A surface that mixes hydrophobic side chains, charged groups and exposed backbone poses a chemical problem: a binder must cover the greasy parts without stripping water from polar groups it cannot satisfy. Here that surface belongs to DNA polymerase III subunit psi from Photodesmus, and the binder is a nanobody. All structures and outcomes are computed, so they describe predicted interface quality and rest on no experiment.

Target sequence: MQKQKTLLQDTSSYLKEMGISHWLLIHPEKLTGYKPTKITLRNSCKLLLVSTSCPALEEAKLFERVLKSIQLNLSQARHLIPEYLNYLAKHQLEWIWFADTKMIKGIAEKSLSSPSLSKLNNNRGERRALWKQICHFKNL

Starting nanobody: QVQLVESGGGLVRTGGSLRLSCAASGSLFGIPGRKWYRQAPGLQREWIATIIEGYEPLYASSVEGRFTGSRENEETVYLYLNNLEPEDTAVYYCEVYSPFYKKSYWGQGTQVTVSS

Computed backbone of the complex, before any changes:
């Protein structure tokens, strides 16, 4: 028992440290007791994307095109999953974009709603609908 | 793209202290935090700390209690190295993983040398 416990303890500690650190970086929201207490956005952050996952690959290209159309760059944007909106603190957002998530009023002056970015990539009608929302705000 | 630059390394005596910094430029969109690693001569690169916004930093057992991570802002994090020992001699790196680009970014590293 002591010999087996010592060997398992050494190996387990290493694997735990590697696994916990790596896992927390990837999935902090899935660990009990590891939740954000407060999420503060920089004053330069003007757009918040709310969606279940961070866009990547082709979705990331679409996202950058939308940012360019409203004269923002990627450093002025942040992504949050919907569950983290309850932790959002003071901010200077001009835009909030709900992609395949329930729209919540009162967070930013300009709110956009759309299907997932994946669906937008594959659907010209949905892209046109999003663009129409953007045009409404830009002309005001 | 993301660029990382580590700095603050140097030569220090046993028991001394250093402050390392990791400055990021480019887009940090979707990046939850930053990791610190080190690589001593002839050894594998070793994870030593993780700094995630909104959470307490995590440390490897080999440095816990002696090293302290902190976040100045979204661009810059620090790693305070205290009570340094010759075994802490290594090149120290910071790293991020971007889900947006599906890519890891590393700095060039900063050398820490602890003399007896």
């Amino acid at each position: 028992m002591q010999k087996q416990k010592t060997l398992l303890q050494d190996t387990s500690s290493y694997l735990k440290e590697m696994g916990i650190s790596h896992w927390l970086l990837i999935h902090p929201e899935k660990l009990t007791g590891y939740k954000p207490t407060k999420i503060t956005l920089r004053n330069s952050c003007k757009l918040l994307l709310v969606s279940t996952s961070c866009p990547a690959l082709e979705e990331a290209k679409l996202f950058e095109r939308v940012l360019k159309s409203i004269q923002l760059n990627l450093s002025q944007a942040r992504h949050l999953i919907p569950e983290y909106l309850n932790y959002l603190a003071k901010h200077q957002l001009e835009w909030i974009w709900f992609a395949d998530t329930k729209m919540i009023k009162g967070i930013a002056e300009k709110s956009l709603s759309s299907p997932s970015l994946s669906k937008l990539n594959n659907n010209r009608g949905e892209r046109r609908a999003l663009w129409k929302q953007i045009c409404h705000f830009k002309n005001l | 793209q993301v660029q990382l630059v580590e700095s603050g390394g140097g030569l220090v005596r046993t028991g001394g202290s250093l402050r390392l910094s990791c400055a990021a430029s480019g887009s940090l969109f979707g990046i939850p935090g930053r990791k610190w690693y080190r690589q001593a001569p002839g050894l594998q690169r070793e994870w030593i700390a993780t700094i995630i916004e909104g959470y307490e930093p995590l440390y490897a057992s080999s440095v816990e209690g002696r090293f302290t991570g902190s976040r100045e802002n979204e661009e810059t994090v620090y790693l305070y190295l205290n009570n340094l020992e010759p075994e802490d001699t290594a090149v120290y790196y910071c790293e991020v993983y971007s889900p947006f680009y599906k890519k890891s970014y590393w700095g060039q590293g900063t050398q820490v040398t602890v003399s007896s």

Numbering is sequential along each chain and follows no antibody scheme. Mutations are always in the binder, and each variant is made from, and compared with, the best design so far.

P99R, in CDR3, outperforms the starting design in silico and is carried forward. The proline touches only target C54. Arginine keeps that contact, reaches target P28, hydrogen-bonds to the backbone of I26 and forms a salt bridge with E29. Its length and polar tip probably account for the gain.

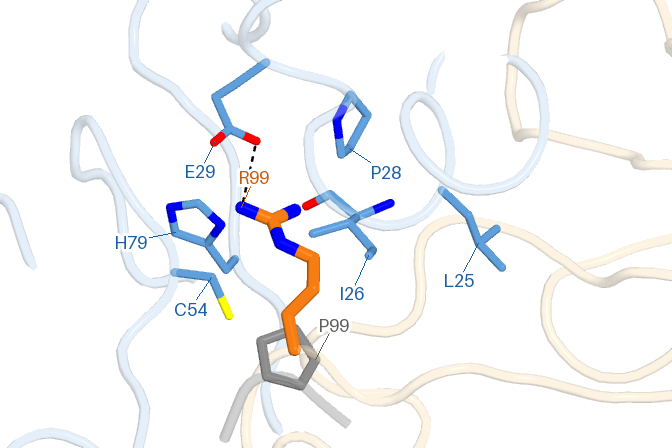
P99R near target I26, P28, E29 and C54, with the old side chain gray, the new one orange and target residues blue. These views use one predicted model apiece and draw its polar contacts as dashes; the text goes by what most predictions agree on, which may be fewer bonds.

Together, P32V, G33W, T50S and G54F leave predicted affinity about level and are not kept. The binder shifts, with W33 meeting target S21, and F54 bonding backbone to backbone with target K35 while lying against P36, I39 and Y84. Losses may offset these gains: binder position 32 leaves target L25 and P28, and position 50 gives up its hydrogen bond to target S21.

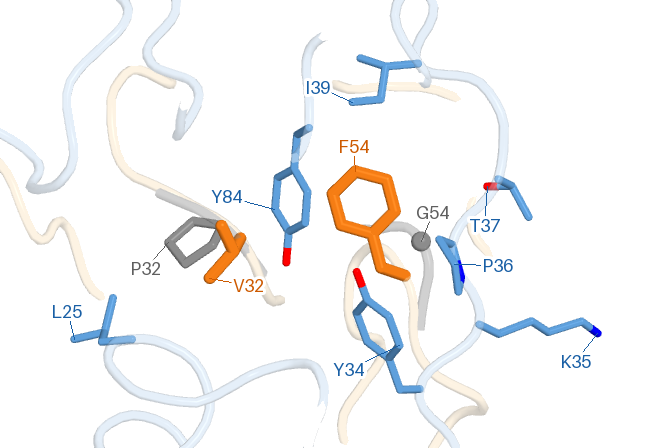
G54F and P32V with target L25, K35, P36, I39 and Y84.

K102R, in CDR3, is predicted to be harmless but brings no gain, so lysine stays. Either side chain rests against target A56 and L57, whose nonpolar side chains offer arginine no charged partner.

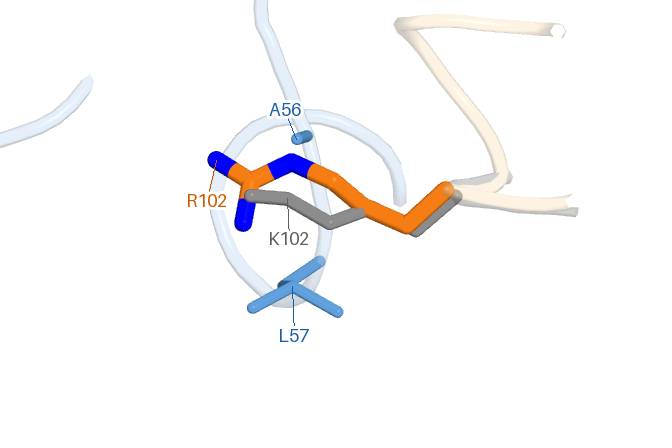
K102R beside target A56 and L57.

With F29L, in CDR1, predicted affinity decreases. The phenylalanine sits among target C54, P55, F63, L74, A77, R78 and H79. Leucine no longer reaches C54 or P55, and nearby CDR3 contacts lapse, including the hydrogen bond from binder R99. The pocket appears to suit a broad ring better than a smaller, branched group.

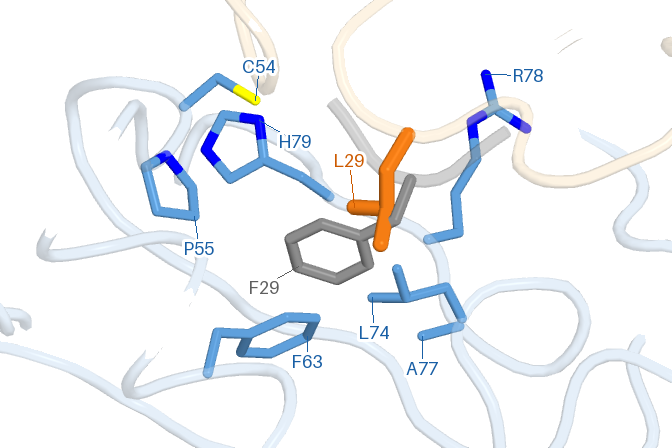
F29L among target C54, P55, F63, L74 and H79.

G54D, in CDR2, is disfavored by the calculation. Glycine only grazes target Y34, K35 and P36, whereas aspartate settles against P36 without forming a salt bridge. Binder Y55 gains a hydrogen bond to target Y84, but binder K102 loses target A56. An unpaired charge against a nonpolar ring may be the cost.

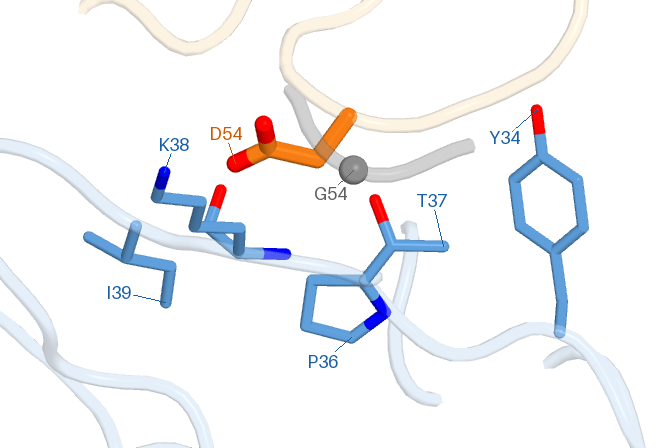
G54D near target Y34, P36 and I39.

E53Q underperforms in silico by a wide margin. The CDR2 glutamate forms a salt bridge with target R78 and a backbone hydrogen bond to target Y34. Glutamine has a similar shape but no charge, suggesting that this design depends on the ion pair. The variant cannot be placed reliably on the target, so its contacts are unknown.

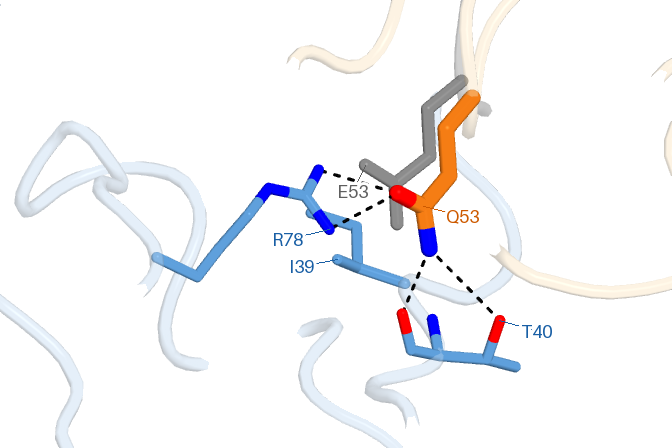
E53Q with target I39, T40 and R78.

The combination of F29H, E53V, G54S and F100I is predicted to be very harmful. It removes the charge facing target R78 and replaces both phenylalanines that contact target P55, F63 and L74. No trustworthy binding geometry emerges, and the loss cannot be assigned to any one mutation.

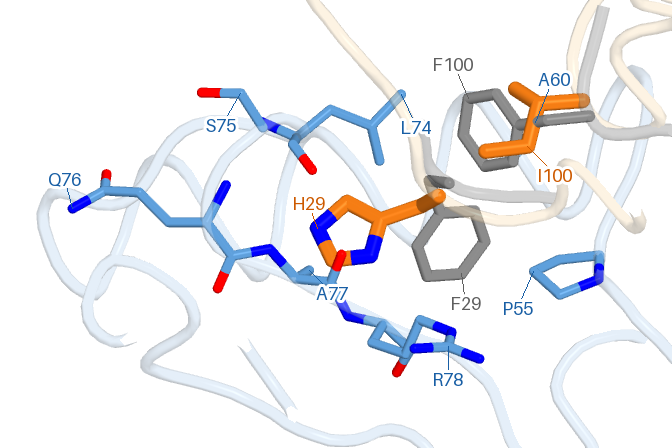
F29H and F100I, laid onto the earlier design's pose, near target P55, A60, L74 and R78.

A variant carrying G30D, P32N, I52R and L58Y roughly ties in silico and is set aside. In a shifted orientation, binder D30 contacts target C54 and binder N32 hydrogen-bonds to target R78. Meanwhile, R52 and Y58 give up the contacts their aliphatic predecessors make around target L24, apparently trading one patch for another.

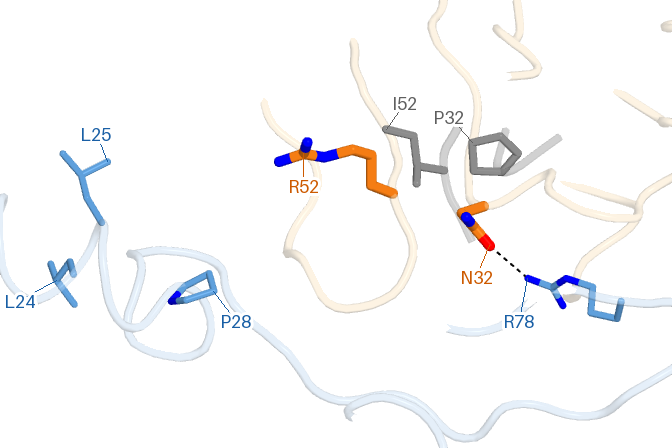
P32N and I52R with target L24, L25, P28 and R78.

Predicted affinity decreases with R99S. The short serine merely brushes the target, losing arginine's hydrogen bond to target I26 and salt bridge with E29, and the binder moves. Since arginine is also favored over proline, reach seems to matter here as well as polarity.

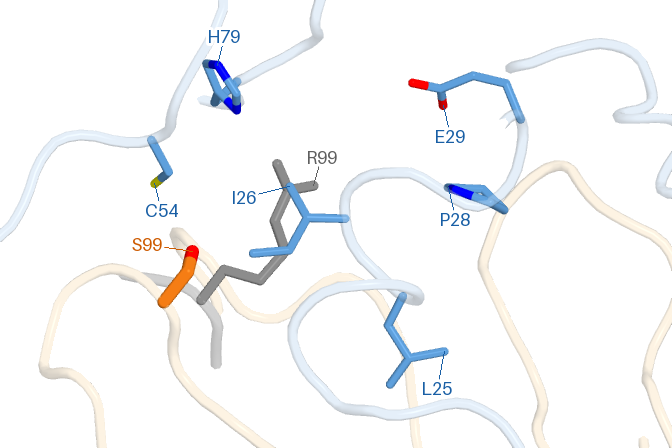
R99S near target I26, P28, E29 and C54.

The calculation is about indifferent to Y55W, which is not adopted. Both aromatic side chains lie against target L31 and Y34, and the larger ring finds no new partner.

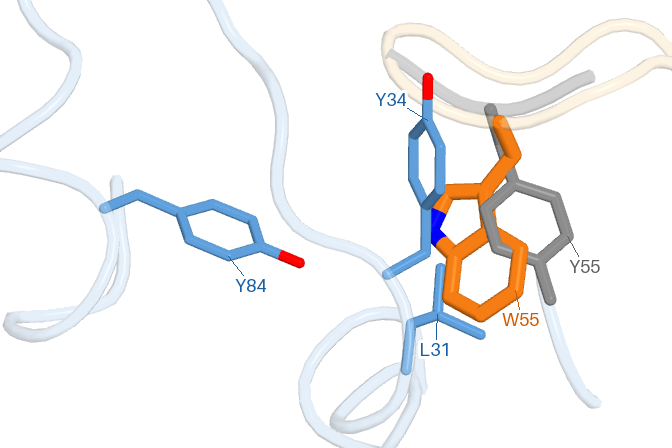
Y55W beside target L31, Y34 and Y84.

G54Y is favored by the calculation and joins the best design so far. Where glycine hardly meets the target loop, tyrosine lies along its Y34, K35 and P36 and hydrogen-bonds to target R78. Binder F100 also gains a backbone hydrogen bond with target L57. A ring with a polar tip plausibly serves both loop and arginine, as aspartate does not. The earlier phenylalanine came with other mutations, so it does not isolate the hydroxyl's role.

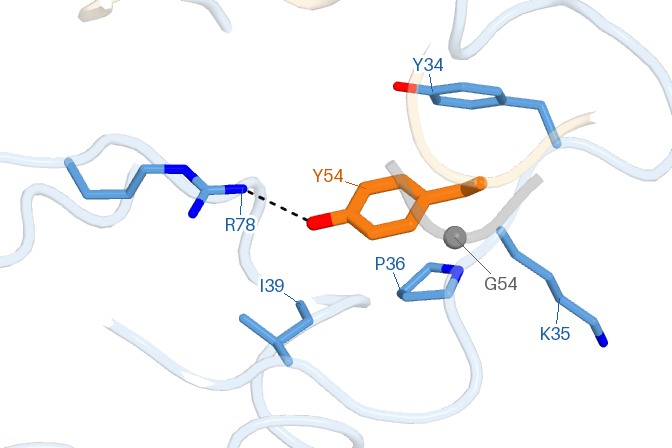
G54Y with target Y34, K35, P36 and R78.

P32T, I52P, Y55G and E56P are jointly predicted to be helpful, and all are carried forward. Binder T32 keeps contact with target P28 and adds a hydrogen bond to the backbone of L25. In CDR2, P52 exchanges target L25 for L24 while staying against Y34, and G55 largely withdraws from target G33 and Y34. Binder P56, replacing a glutamate with no lasting contact, rests on target Y34 and hydrogen-bonds to it through the backbone.

The prolines may stiffen the loop while glycine lets it turn, although no mutation can be credited alone. The gain comes despite the loss of binder R99's salt bridge, Y54's contact with target Y34 and F100's backbone bond.

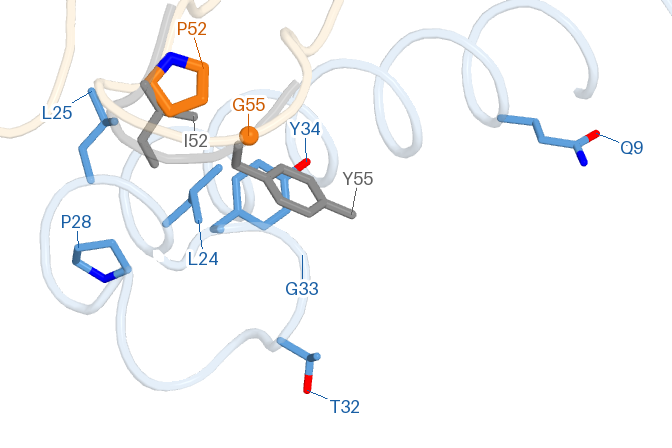
Y55G and I52P near target L24, L25, G33 and Y34.

In this new background, K102R again leaves predicted affinity essentially unchanged and is not retained. Both residues still touch only target A56 and L57.

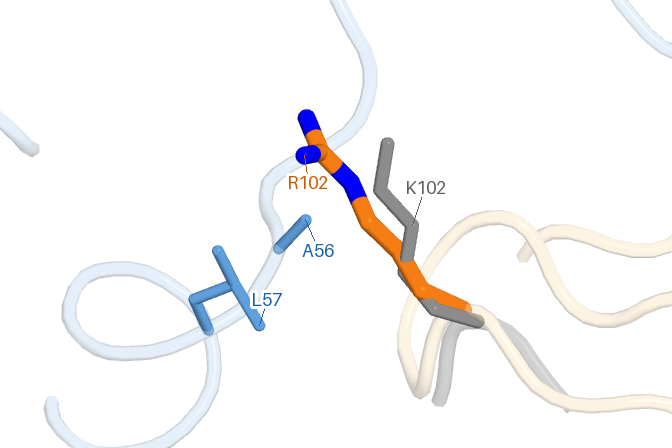
K102R alongside target A56 and L57.

E53N is predicted to be harmless, though without a gain the glutamate stays. Asparagine loses the salt bridge with target R78, while binder P52, Y54 and E74 add contacts with target L25, I39 and the R42 backbone, respectively. The contrast with E53Q may arise because binder Y54 now also engages R78. However, both the replacement and the background differ, so this remains an inference.

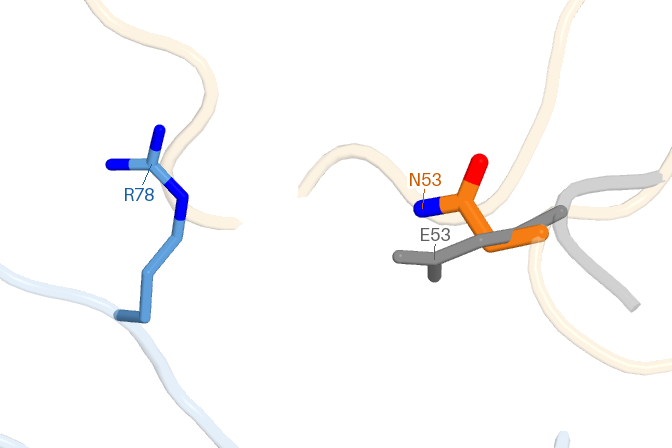
E53N with target R78.

K103R makes no appreciable difference in silico and is left out. Neither side chain at this CDR3 position holds a lasting contact with the target.

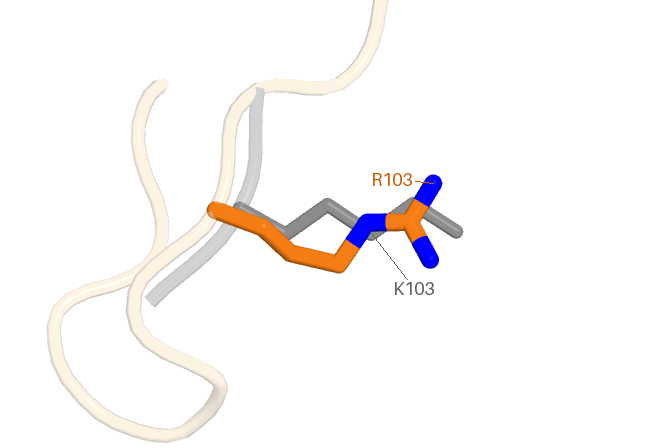
K103R, with no target residue close enough to be drawn.

Combining S27R, T32S, Y54H and G55L gives a variant that underperforms in silico. The binder repositions, with R27 trading target L74 and S75 for a salt bridge with E64, and L55 meeting target Y34. Binder S32 loses the hydrogen bond to target L25, and H54 loses the one to target R78 as it moves to I39 and Y84. CDR3 also loses aromatic contacts with target F63 and L74. These losses probably outweigh the new ion pair, but their shares cannot be separated.

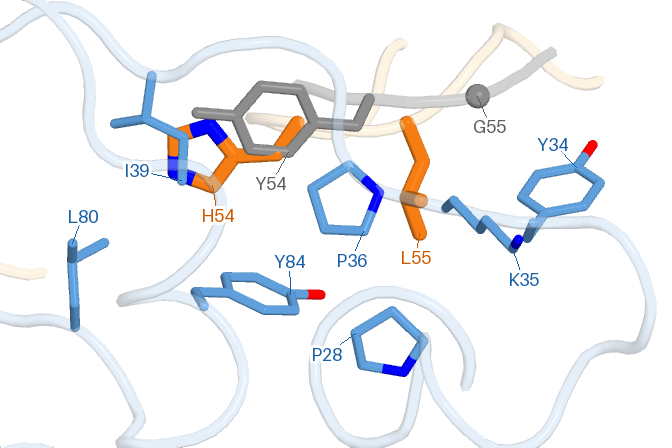
Y54H and G55L near target Y34, P36, I39 and Y84.

The overall best design carries P32T, I52P, G54Y, Y55G, E56P and P99R. It far outperforms the start in silico, and its interface is predicted with confidence.

Final nanobody: QVQLVESGGGLVRTGGSLRLSCAASGSLFGITGRKWYRQAPGLQREWIATIPEYGPPLYASSVEGRFTGSRENEETVYLYLNNLEPEDTAVYYCEVYSRFYKKSYWGQGTQVTVSS

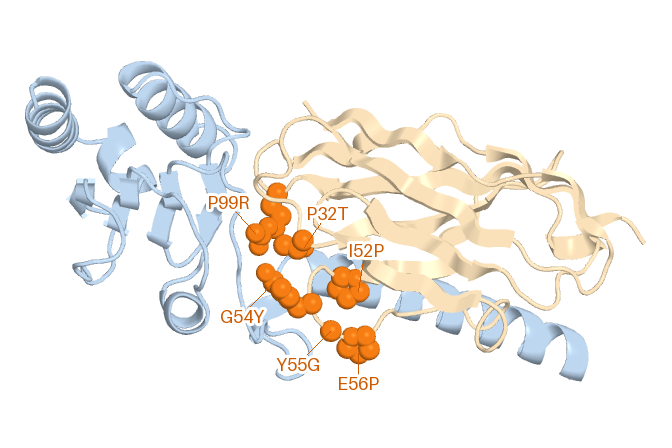
The final complex, with the target pale blue, the binder pale orange and side chains that differ from the start as orange spheres.

The predictions favor an aromatic anchor, with binder F29 in the pocket around target P55, F63 and L74. Binder F100 lies alongside, though it is never mutated alone. They also favor a long hydrogen-bond donor, arginine, at binder position 99 to reach the backbone of target I26, and tyrosine at 54 to span target P36 and R78. Binder T32, P52, G55 and P56 are favored as a set against target L24, L25 and Y34. Framework contacts, from W47 to the target helix around E17 and from E74 and E75 to target R42, are modelled but untested by mutation.

The calculations argue against leucine at binder position 29, serine at 99, aspartate at 54, and neutralizing E53 before Y54 is present to engage target R78. Conservative swaps that find no new partner, as at binder positions 55, 102 and 103, bring no predicted benefit.